Engineer: What surface of the target does this binder cover?

Analyst: The target is thymidylate kinase from Rhizobium. The binder, a 64-residue minibinder, lays two helices against a target helix that displays both small and charged side chains, while its N-terminal loop reaches into a neighbouring region lined with histidines and tyrosines. The structures and binding outcomes here are all predictions, with no affinity measurements behind them.

Engineer: The target sequence is: MKLQLYQQLLHNLGDGAVRGKLFVFEGPDGVGKTTIVAALEEKLRGENTSFEFMSFPGKESGTLGSVIYDIHHSPDRYGITAISELAKQALHIAAHIDAIETRIQPLLRAGVNVVLDRFWWSTIVYGEVGGVDTSALGQLVAAERLVWADTLPSIAFLVDREQPIDRSDKMEAWLKLRSRYGELSSVEGRDYRVVVLGNTTTVEEVVNRASSLIEAIAL

The starting binder is: NDDSPLLYNSPEEDRLRDAIEALRDEAYRNERAGSGDPNAFTSDDLLDMIRTKSPSEIVAFAAR

The two are predicted to dock like this:
């Protein structure tokens, strides 16, 4: 009797060894990714399982991500008149690594599921389309891959459309981004599950598909 | 100029997220207050808006 009660108590306390699962959402701007992620967050509220929704690397005050965001968007505050494009990507990778080690991995170890709005795919895709050296980008991402270690996505979602929701004069550039995302997602699908979410129906239908896949793994 | 690679979500994506967060806070306050006002903005209204409205419509509504 006393041993069974003690073992039940240890079992309940020890179940905290179950890691949370990682889910990421990627795609070019204008595919409706933010709307889908926001609707997914509303749908998953009240679940018995904890979910943490966050932008990656994020720009919350008091984080390295916020400082790097400010350098990138307001360099004149720092007396900076130019930053090399490759250096911008290296700073972005530094912000990624900090978010992984100080926020994301601790949450996963605590049994919290994490949903990221963006992943490192955007650094590669936007960097390459923007003319940054592909070999150098590959080495920067290789460093980040070592930090991810065994905390890879349970699912990486690629949100996709044939055209951006708000039409742009930059359609040719947008189609290059879309094409590169498709290619990268295929390569990465060798290492972890990738699901293409065609955002061509209602938001409700797309969110229901994403939430069903997430719940099958995280609940 | 403005051709730098995106390192974060676009300003448009950030504005949409901020608008949704503000509306979420409004809905939460209304529900906790228990006003009983049938016209008070609720979590159900927010979810419906996210499902059916464009990003620019949501941003405009949050700024009302």
């Amino acid at each position: 009797m006393k041993l069974q009660l003690y073992q039940q108590l240890l079992h309940n306390l020890g179940d905290g060894a179950v890691r949370g699962k990682l889910f990421v959402f990627e795609g070019p701007d204008g595919v409706g990714k933010t709307t889908i992620v926001a609707a997914l967050e509303e749908k998953l509220r009240g679940e018995n399982t904890s979910f943490e929704f966050m932008s990656f690397p994020g720009k919350e005050s008091g984080t390295l991500g916020s400082v790097i965001y400010d350098i990138h968007h307001s360099p004149d505050r720092y007396g900076i008149t130019a930053i090399s494009e490759l250096a911008k990507q290296a700073l972005h990778i530094a912000a990624h690594i900090d978010a992984i080690e100080t926020r994301i991995q601790p949450l996963l170890r605590a049994g919290v599921n994490v949903v990221l709005d963006r992943f490192w795919w955007s650094t590669i895709v936007y960097g390459e389309v923007g003319g940054v050296d592909t070999s150098a980008l590959g080495q920067l991402v290789a460093a980040e891959r070592l930090v991810w270690a065994d905390t890879l996505p349970s699912i990486a979602f690629l949100v996709d459309r044939e055209q951006p929701i708000d039409r742009s004069d930059k359609m040719e550039a947008w189609l290059k981004l879309r094409s590169r995302y498709g290619e990268l997602s295929s390569v990465e699908g060798r290492d972890y599950r990738v699901v293409v979410l065609g955002n061509t129906t209602t938001v409700e239908e797309v969110v229901n598909r994403a939430s069903s896949l997430i719940e099958a793994i995280a609940l | 100029n403005d051709d730098s690679p995106l390192l974060y979500n676009s300003p448009e994506e950030d504005r949409l997220r901020d608008a949704i967060e503000a509306l979420r806070d409004e809905a939460y306050r209304n529900e906790r207050a228990g006003s009983g006002d049938p016209n008070a903005f609720t979590s159900d209204d927010l979810l419906d808006m996210i499902r059916t409205k464009s990003p620019s419509e949501i941003v405009a509504f949050a700024a009302r």

Each variant is compared with the incumbent, the best design so far. How does Arg24Gln, in the binder's first helix, fare?

Analyst: It is predicted to improve binding. Arg24 forms salt bridges with target Glu41 and Glu42, but also sits near the positive charge of target Arg45. Gln24 hydrogen bonds to both glutamates, so it plausibly keeps the polar attachment without the repulsion. Elsewhere, binder Leu7, Ser10 and Asp14 gain contacts with target Gln89, Asp29 and Tyr69, respectively. This variant becomes the incumbent.

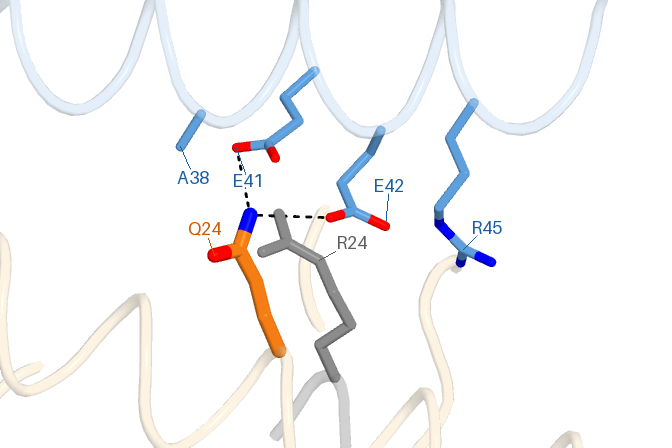
Arg24Gln beside target Glu41, Glu42 and Arg45, with the old side chain in gray, the new one in orange and target residues in blue. Only one of the repeated predictions is pictured each time, with dashes for its possible hydrogen bonds; a bond that most other predictions lack is treated as absent in the text.

Engineer: What about Arg17Tyr, earlier in that helix?

Analyst: It is predicted to be severely damaging. Arg17 rests against target Thr34 and Ser55 and hydrogen bonds to the serine. With tyrosine, the binder cannot be placed reliably, so there are no new contacts to inspect. A rigid ring may be a poor substitute for a long, flexible, positive side chain. Arg17 stays.

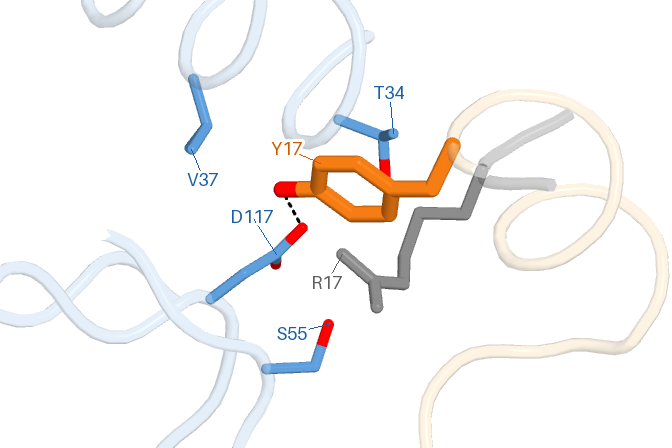
Arg17Tyr with target Thr34, Val37, Ser55 and Asp117.

Engineer: And Leu7Ala, in the binder's N-terminal loop?

Analyst: Predicted affinity is far lower. Leu7 nestles against target His72, Lys88, Gln89 and His92, and its backbone hydrogen bonds to His92. The alanine variant has no dependable bound arrangement. A methyl group is probably too small to cover that surface, and the incumbent keeps leucine.

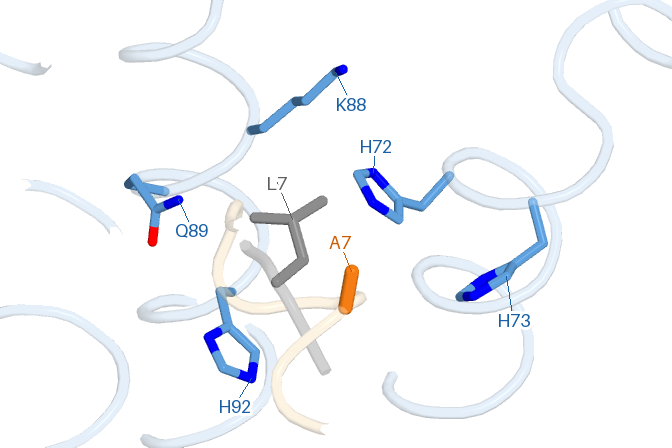
Leu7Ala laid onto the incumbent's pose, near target His72, Lys88, Gln89 and His92.

Engineer: What does Glu13Ser do in the first helix?

Analyst: It is predicted to impair binding greatly. Glu13 hydrogen bonds to target Thr34 and lies against target Asp29, despite their shared negative charge. With serine, the binder's position is uncertain. My inference is that glutamate's reach toward Thr34 is worth more than relief from the nearby like charge. The mutation is dropped.

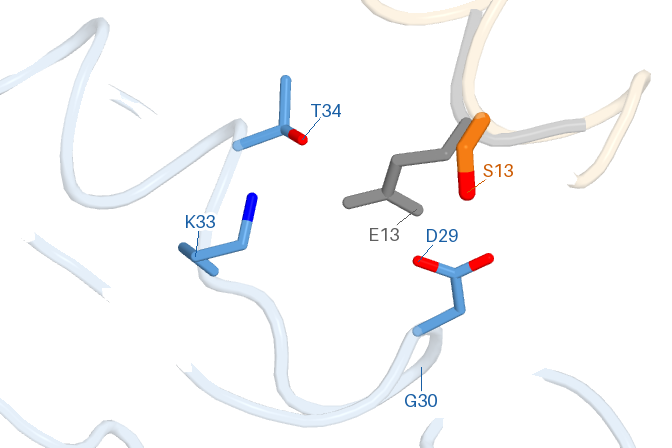
Glu13Ser superimposed on the incumbent's pose, with target Asp29, Lys33 and Thr34.

Engineer: Back in the loop, how does Tyr8Phe compare?

Analyst: Its predicted affinity is lower. Tyr8 touches target Pro57, Tyr69, His73 and His92 and hydrogen bonds to the backbone of target Gly65. Phenylalanine keeps much of that packing, with target Ile68 in place of His73, but has no hydroxyl for the hydrogen bond. That may be the cost, although other contacts change too: binder Ser10, for example, loses its backbone bond to target Asp29. Tyr8 is retained.

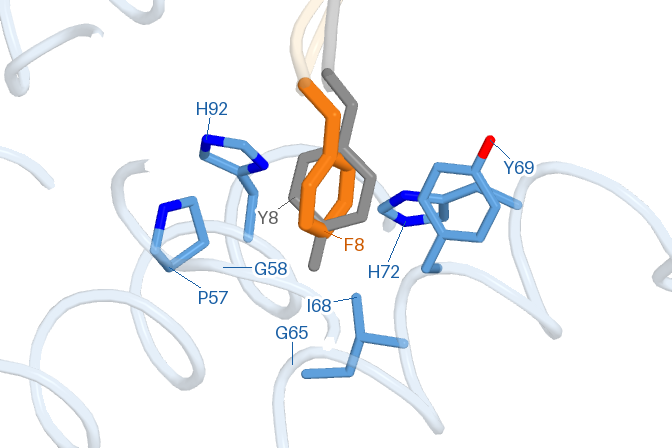
Tyr8Phe among target Pro57, Gly65, Ile68, Tyr69 and His92.

Engineer: What happens next door with Leu7Tyr?

Analyst: It is predicted to be tolerated, with binding about unchanged. Tyrosine still meets target His72, Lys88 and His92, though the Gln89 contact and the backbone bond to His92 disappear. Taken with the alanine variant, this suggests that the position needs bulk more than a particular shape. With no advantage to the swap, Leu7 remains.

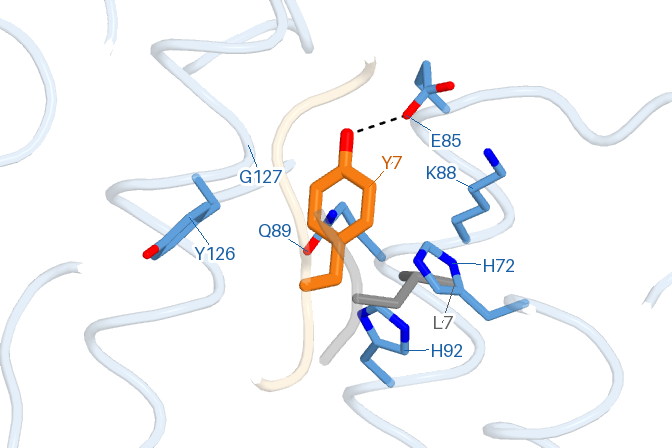
Leu7Tyr with target His72, Lys88, Gln89 and His92.

Engineer: And Arg17Asn, in the first helix?

Analyst: That is predicted to impair binding. No trustworthy placement emerges, so I cannot say what replaces arginine's contacts with target Thr34 and Ser55. Asparagine can hydrogen bond, as tyrosine can, so that ability alone seems insufficient. Arginine's reach, its charge or both may matter, and the incumbent stands.

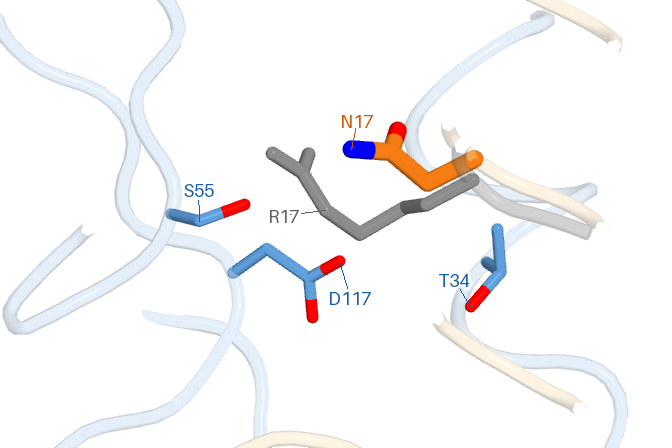
Arg17Asn near target Thr34, Ser55 and Asp117.

Engineer: Farther along that helix, what comes of Tyr28Arg?

Analyst: It is predicted to be advantageous. Tyr28 lies against target Glu42 and Arg45 and hydrogen bonds to Glu42. Arg28 forms salt bridges with target Glu41 and Glu42 while still touching Arg45. Pairing with the glutamates apparently outweighs both the like charge of Arg45 and some lost packing at binder Leu6 and Leu7. Arg28 joins Gln24 in the incumbent.

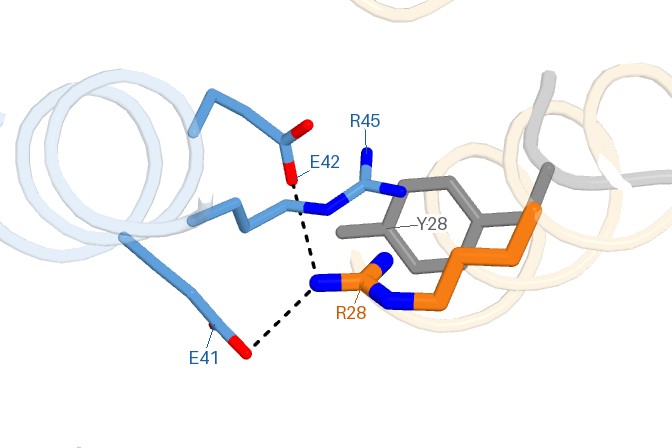
Tyr28Arg beside target Glu41, Glu42 and Arg45.

Engineer: What about Glu31Arg, about a turn later?

Analyst: Predicted affinity is essentially the same. Glu31 has a salt bridge with target Arg45, whereas Arg31 leans against that residue, bringing like charges together. Binder Arg28 also loses its bridge to target Glu42. Those changes look unfavorable, so the contacts do not readily explain the neutral outcome. Glu31 stays.

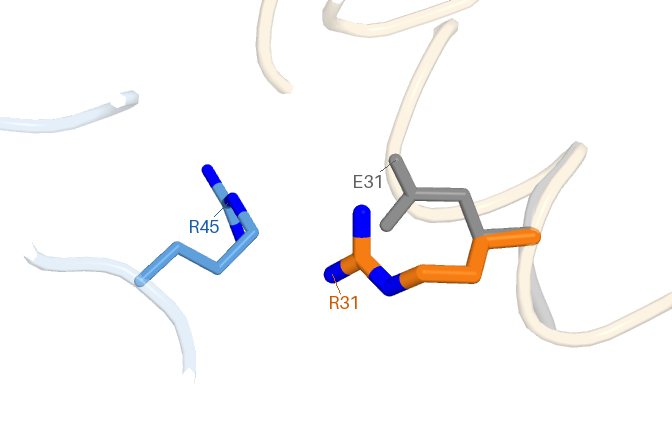
Glu31Arg next to target Arg45.

Engineer: In the binder's second helix, how does Ile50Leu do?

Analyst: Predicted affinity is higher. Ile50 contacts target Thr35, Ala38, Ala39 and Val203, and leucine keeps all but Val203. The binder also shifts on the target, and its Arg51 comes against target Glu204. Moving the side chain's branch away from the backbone may let the helices settle together better, but the shift makes the cause hard to isolate. Leu50 is carried forward.

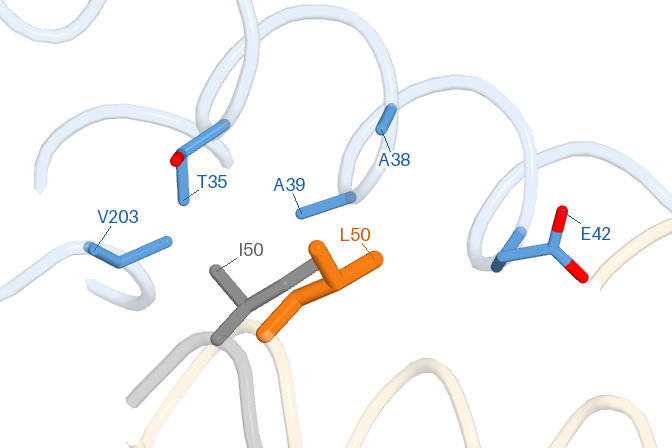
Ile50Leu with target Thr35, Ala38, Ala39 and Val203.

Engineer: What is the result of Ile20Gln, in the first helix?

Analyst: It is predicted to be damaging. Ile20 sits on target Ala38. Glutamine keeps that contact and adds a hydrogen bond to target Thr35, while binder Ser43 gains one to target Arg45. The added bonds do not account for a decline. Possibly, stripping water from an amide beside alanine's methyl group costs more than they repay. Ile20 is kept.

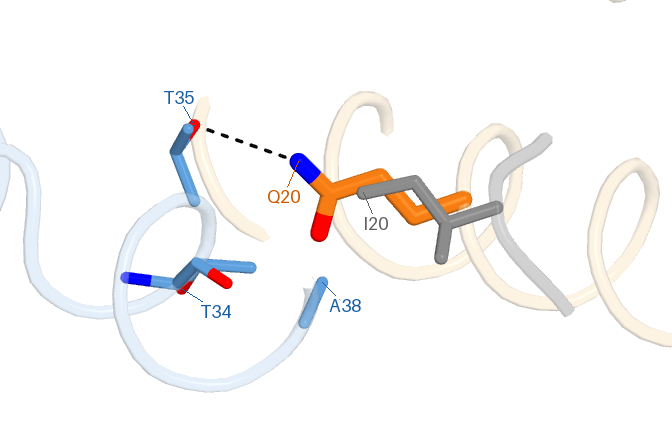
Ile20Gln near target Thr34, Thr35 and Ala38.

Engineer: And Gln24Gly, a turn along?

Analyst: Predicted affinity is much lower. Glycine has no side chain to replace glutamine's hydrogen bonds with target Glu41 and Glu42, and the binder finds no convincing seat. Glycine may also loosen the helix. Removing the original positive charge is therefore not enough by itself, and Gln24 stays.

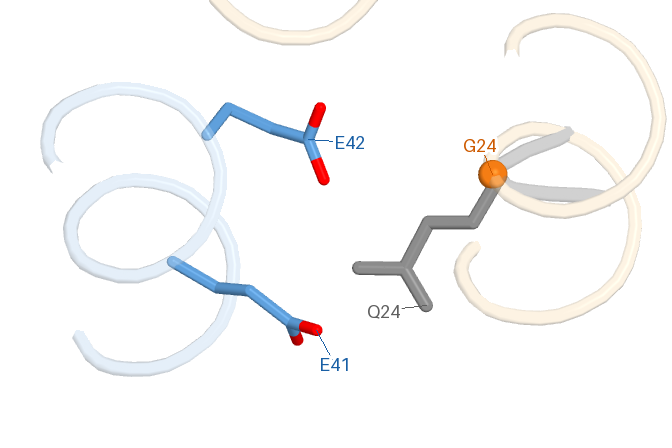
Gln24Gly overlaid on the incumbent's pose, with target Glu41 and Glu42.

Engineer: How about Leu47Trp, in the second helix?

Analyst: It is predicted to be tolerated, without a clear gain. Leu47 meets target Ala39, Glu42 and Lys43, and tryptophan trades Glu42 for target Val207. Binder Arg51 gains a salt bridge with target Glu204, and binder Leu6 touches target Lys88. There seems to be room for a larger hydrophobic group but little reward for it. The incumbent keeps Leu47.

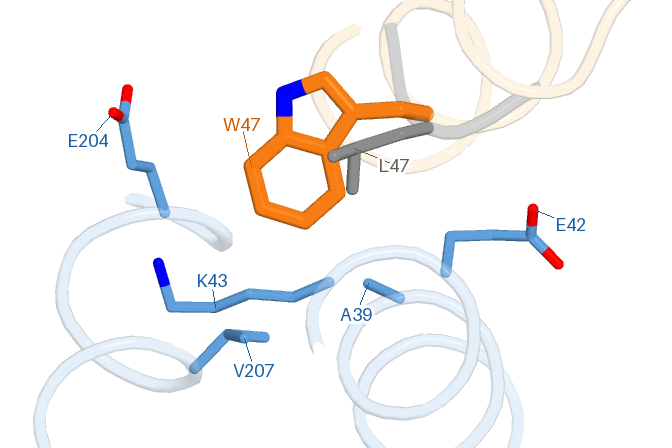
Leu47Trp among target Ala39, Glu42, Lys43 and Val207.

Engineer: What does Leu16Tyr do in the first helix?

Analyst: It is predicted to improve binding. Leu16 touches target Thr34. Tyrosine spans both Thr34 and Thr35 and hydrogen bonds to Thr35. Threonine offers a methyl group and a hydroxyl, which probably suits a side chain that can both pack and hydrogen bond. Although binder Tyr8 loses contact with target Tyr126, this variant becomes the incumbent.

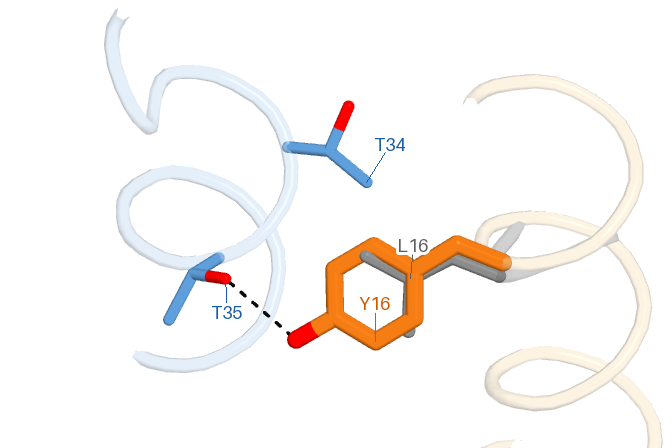
Leu16Tyr beside target Thr34 and Thr35.

Engineer: And Ser43Val, in the second helix?

Analyst: That mutation is predicted to impair binding. Ser43 hydrogen bonds to target Glu42, while valine merely presses against it. Binder Arg51 also loses contact with target Glu204. The carboxylate likely prefers a hydroxyl partner to a nonpolar neighbour, and serine is retained.

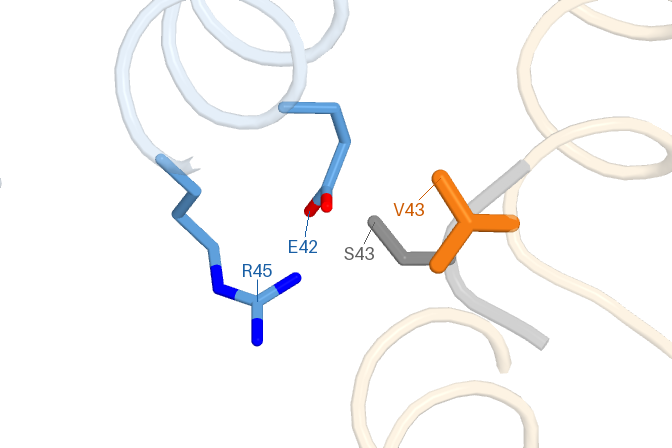
Ser43Val with target Glu42 and Arg45.

Engineer: How does Leu46Phe fare, in the same helix?

Analyst: Predicted affinity is lower. Both side chains lie against target Glu42, so the local contact explains little. Elsewhere, new polar contacts appear, including a salt bridge from binder Asp3 to target Lys170, but binder Ile20 leaves target Ala38 and binder Arg51 leaves target Glu204. The larger ring may disturb how the helices sit. Leu46 stays.

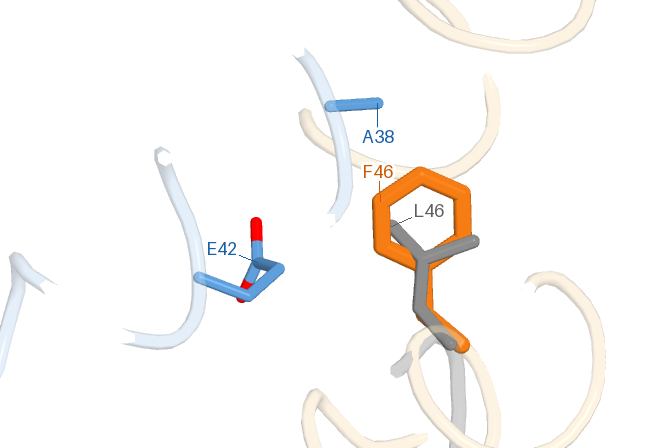
Leu46Phe near target Ala38 and Glu42.

Engineer: Which design comes out best overall?

Analyst: The one combining Arg24Gln, Tyr28Arg, Ile50Leu and Leu16Tyr. Its predicted binding is far better than that of the start, and its interface is modelled with confidence.

Its sequence is: NDDSPLLYNSPEEDRYRDAIEALQDEARRNERAGSGDPNAFTSDDLLDMLRTKSPSEIVAFAAR

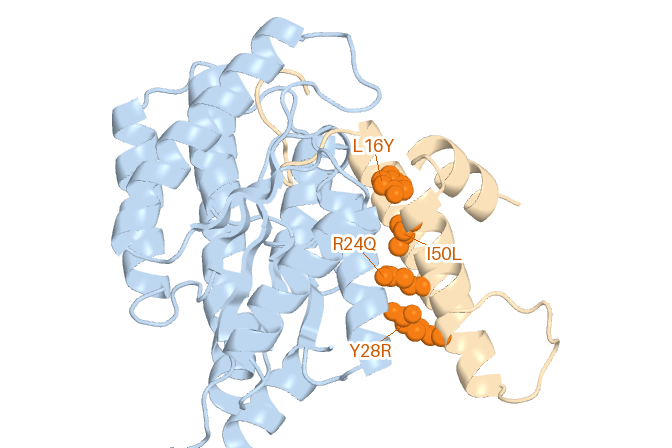
The whole final complex, with the target in pale blue, the binder in pale orange and the side chains that differ from the start as orange spheres.

Engineer: So what does this target want from a binder?

Analyst: Along the target helix, the predictions favor matching each patch's chemistry. Over target Ala38 and Ala39, that means hydrophobic side chains: binder Ile20, Leu50 and Leu47, with tryptophan tolerated at 47. Beside target Thr34 and Thr35, it means binder Tyr16. Around target Glu41 and Glu42, it means hydrogen bonding from binder Gln24 and Ser43 and a positive charge from Arg28. Placement of that charge matters, since arginine is favored over tyrosine at 28, loses to glutamine at 24 and makes little difference at 31.

Toward the binder's N-terminus, the predictions favor long, charged side chains at Glu13 and Arg17, which in the final model form salt bridges with target Arg167 and Asp117, respectively. They also favor the hydroxyl of binder Tyr8, which ends up hydrogen bonding to target His96 and Thr123. Bulk at binder position 7 matters in the earlier pose, though Leu7 is not among the final contacts.

What the predictions most strongly disfavor in the binder is cutting positions 7, 13 or 24 down to very small residues, or putting tyrosine at 17. They also advise against asparagine at 17, a polar amide at 20, valine at 43 and phenylalanine at 8 or 46.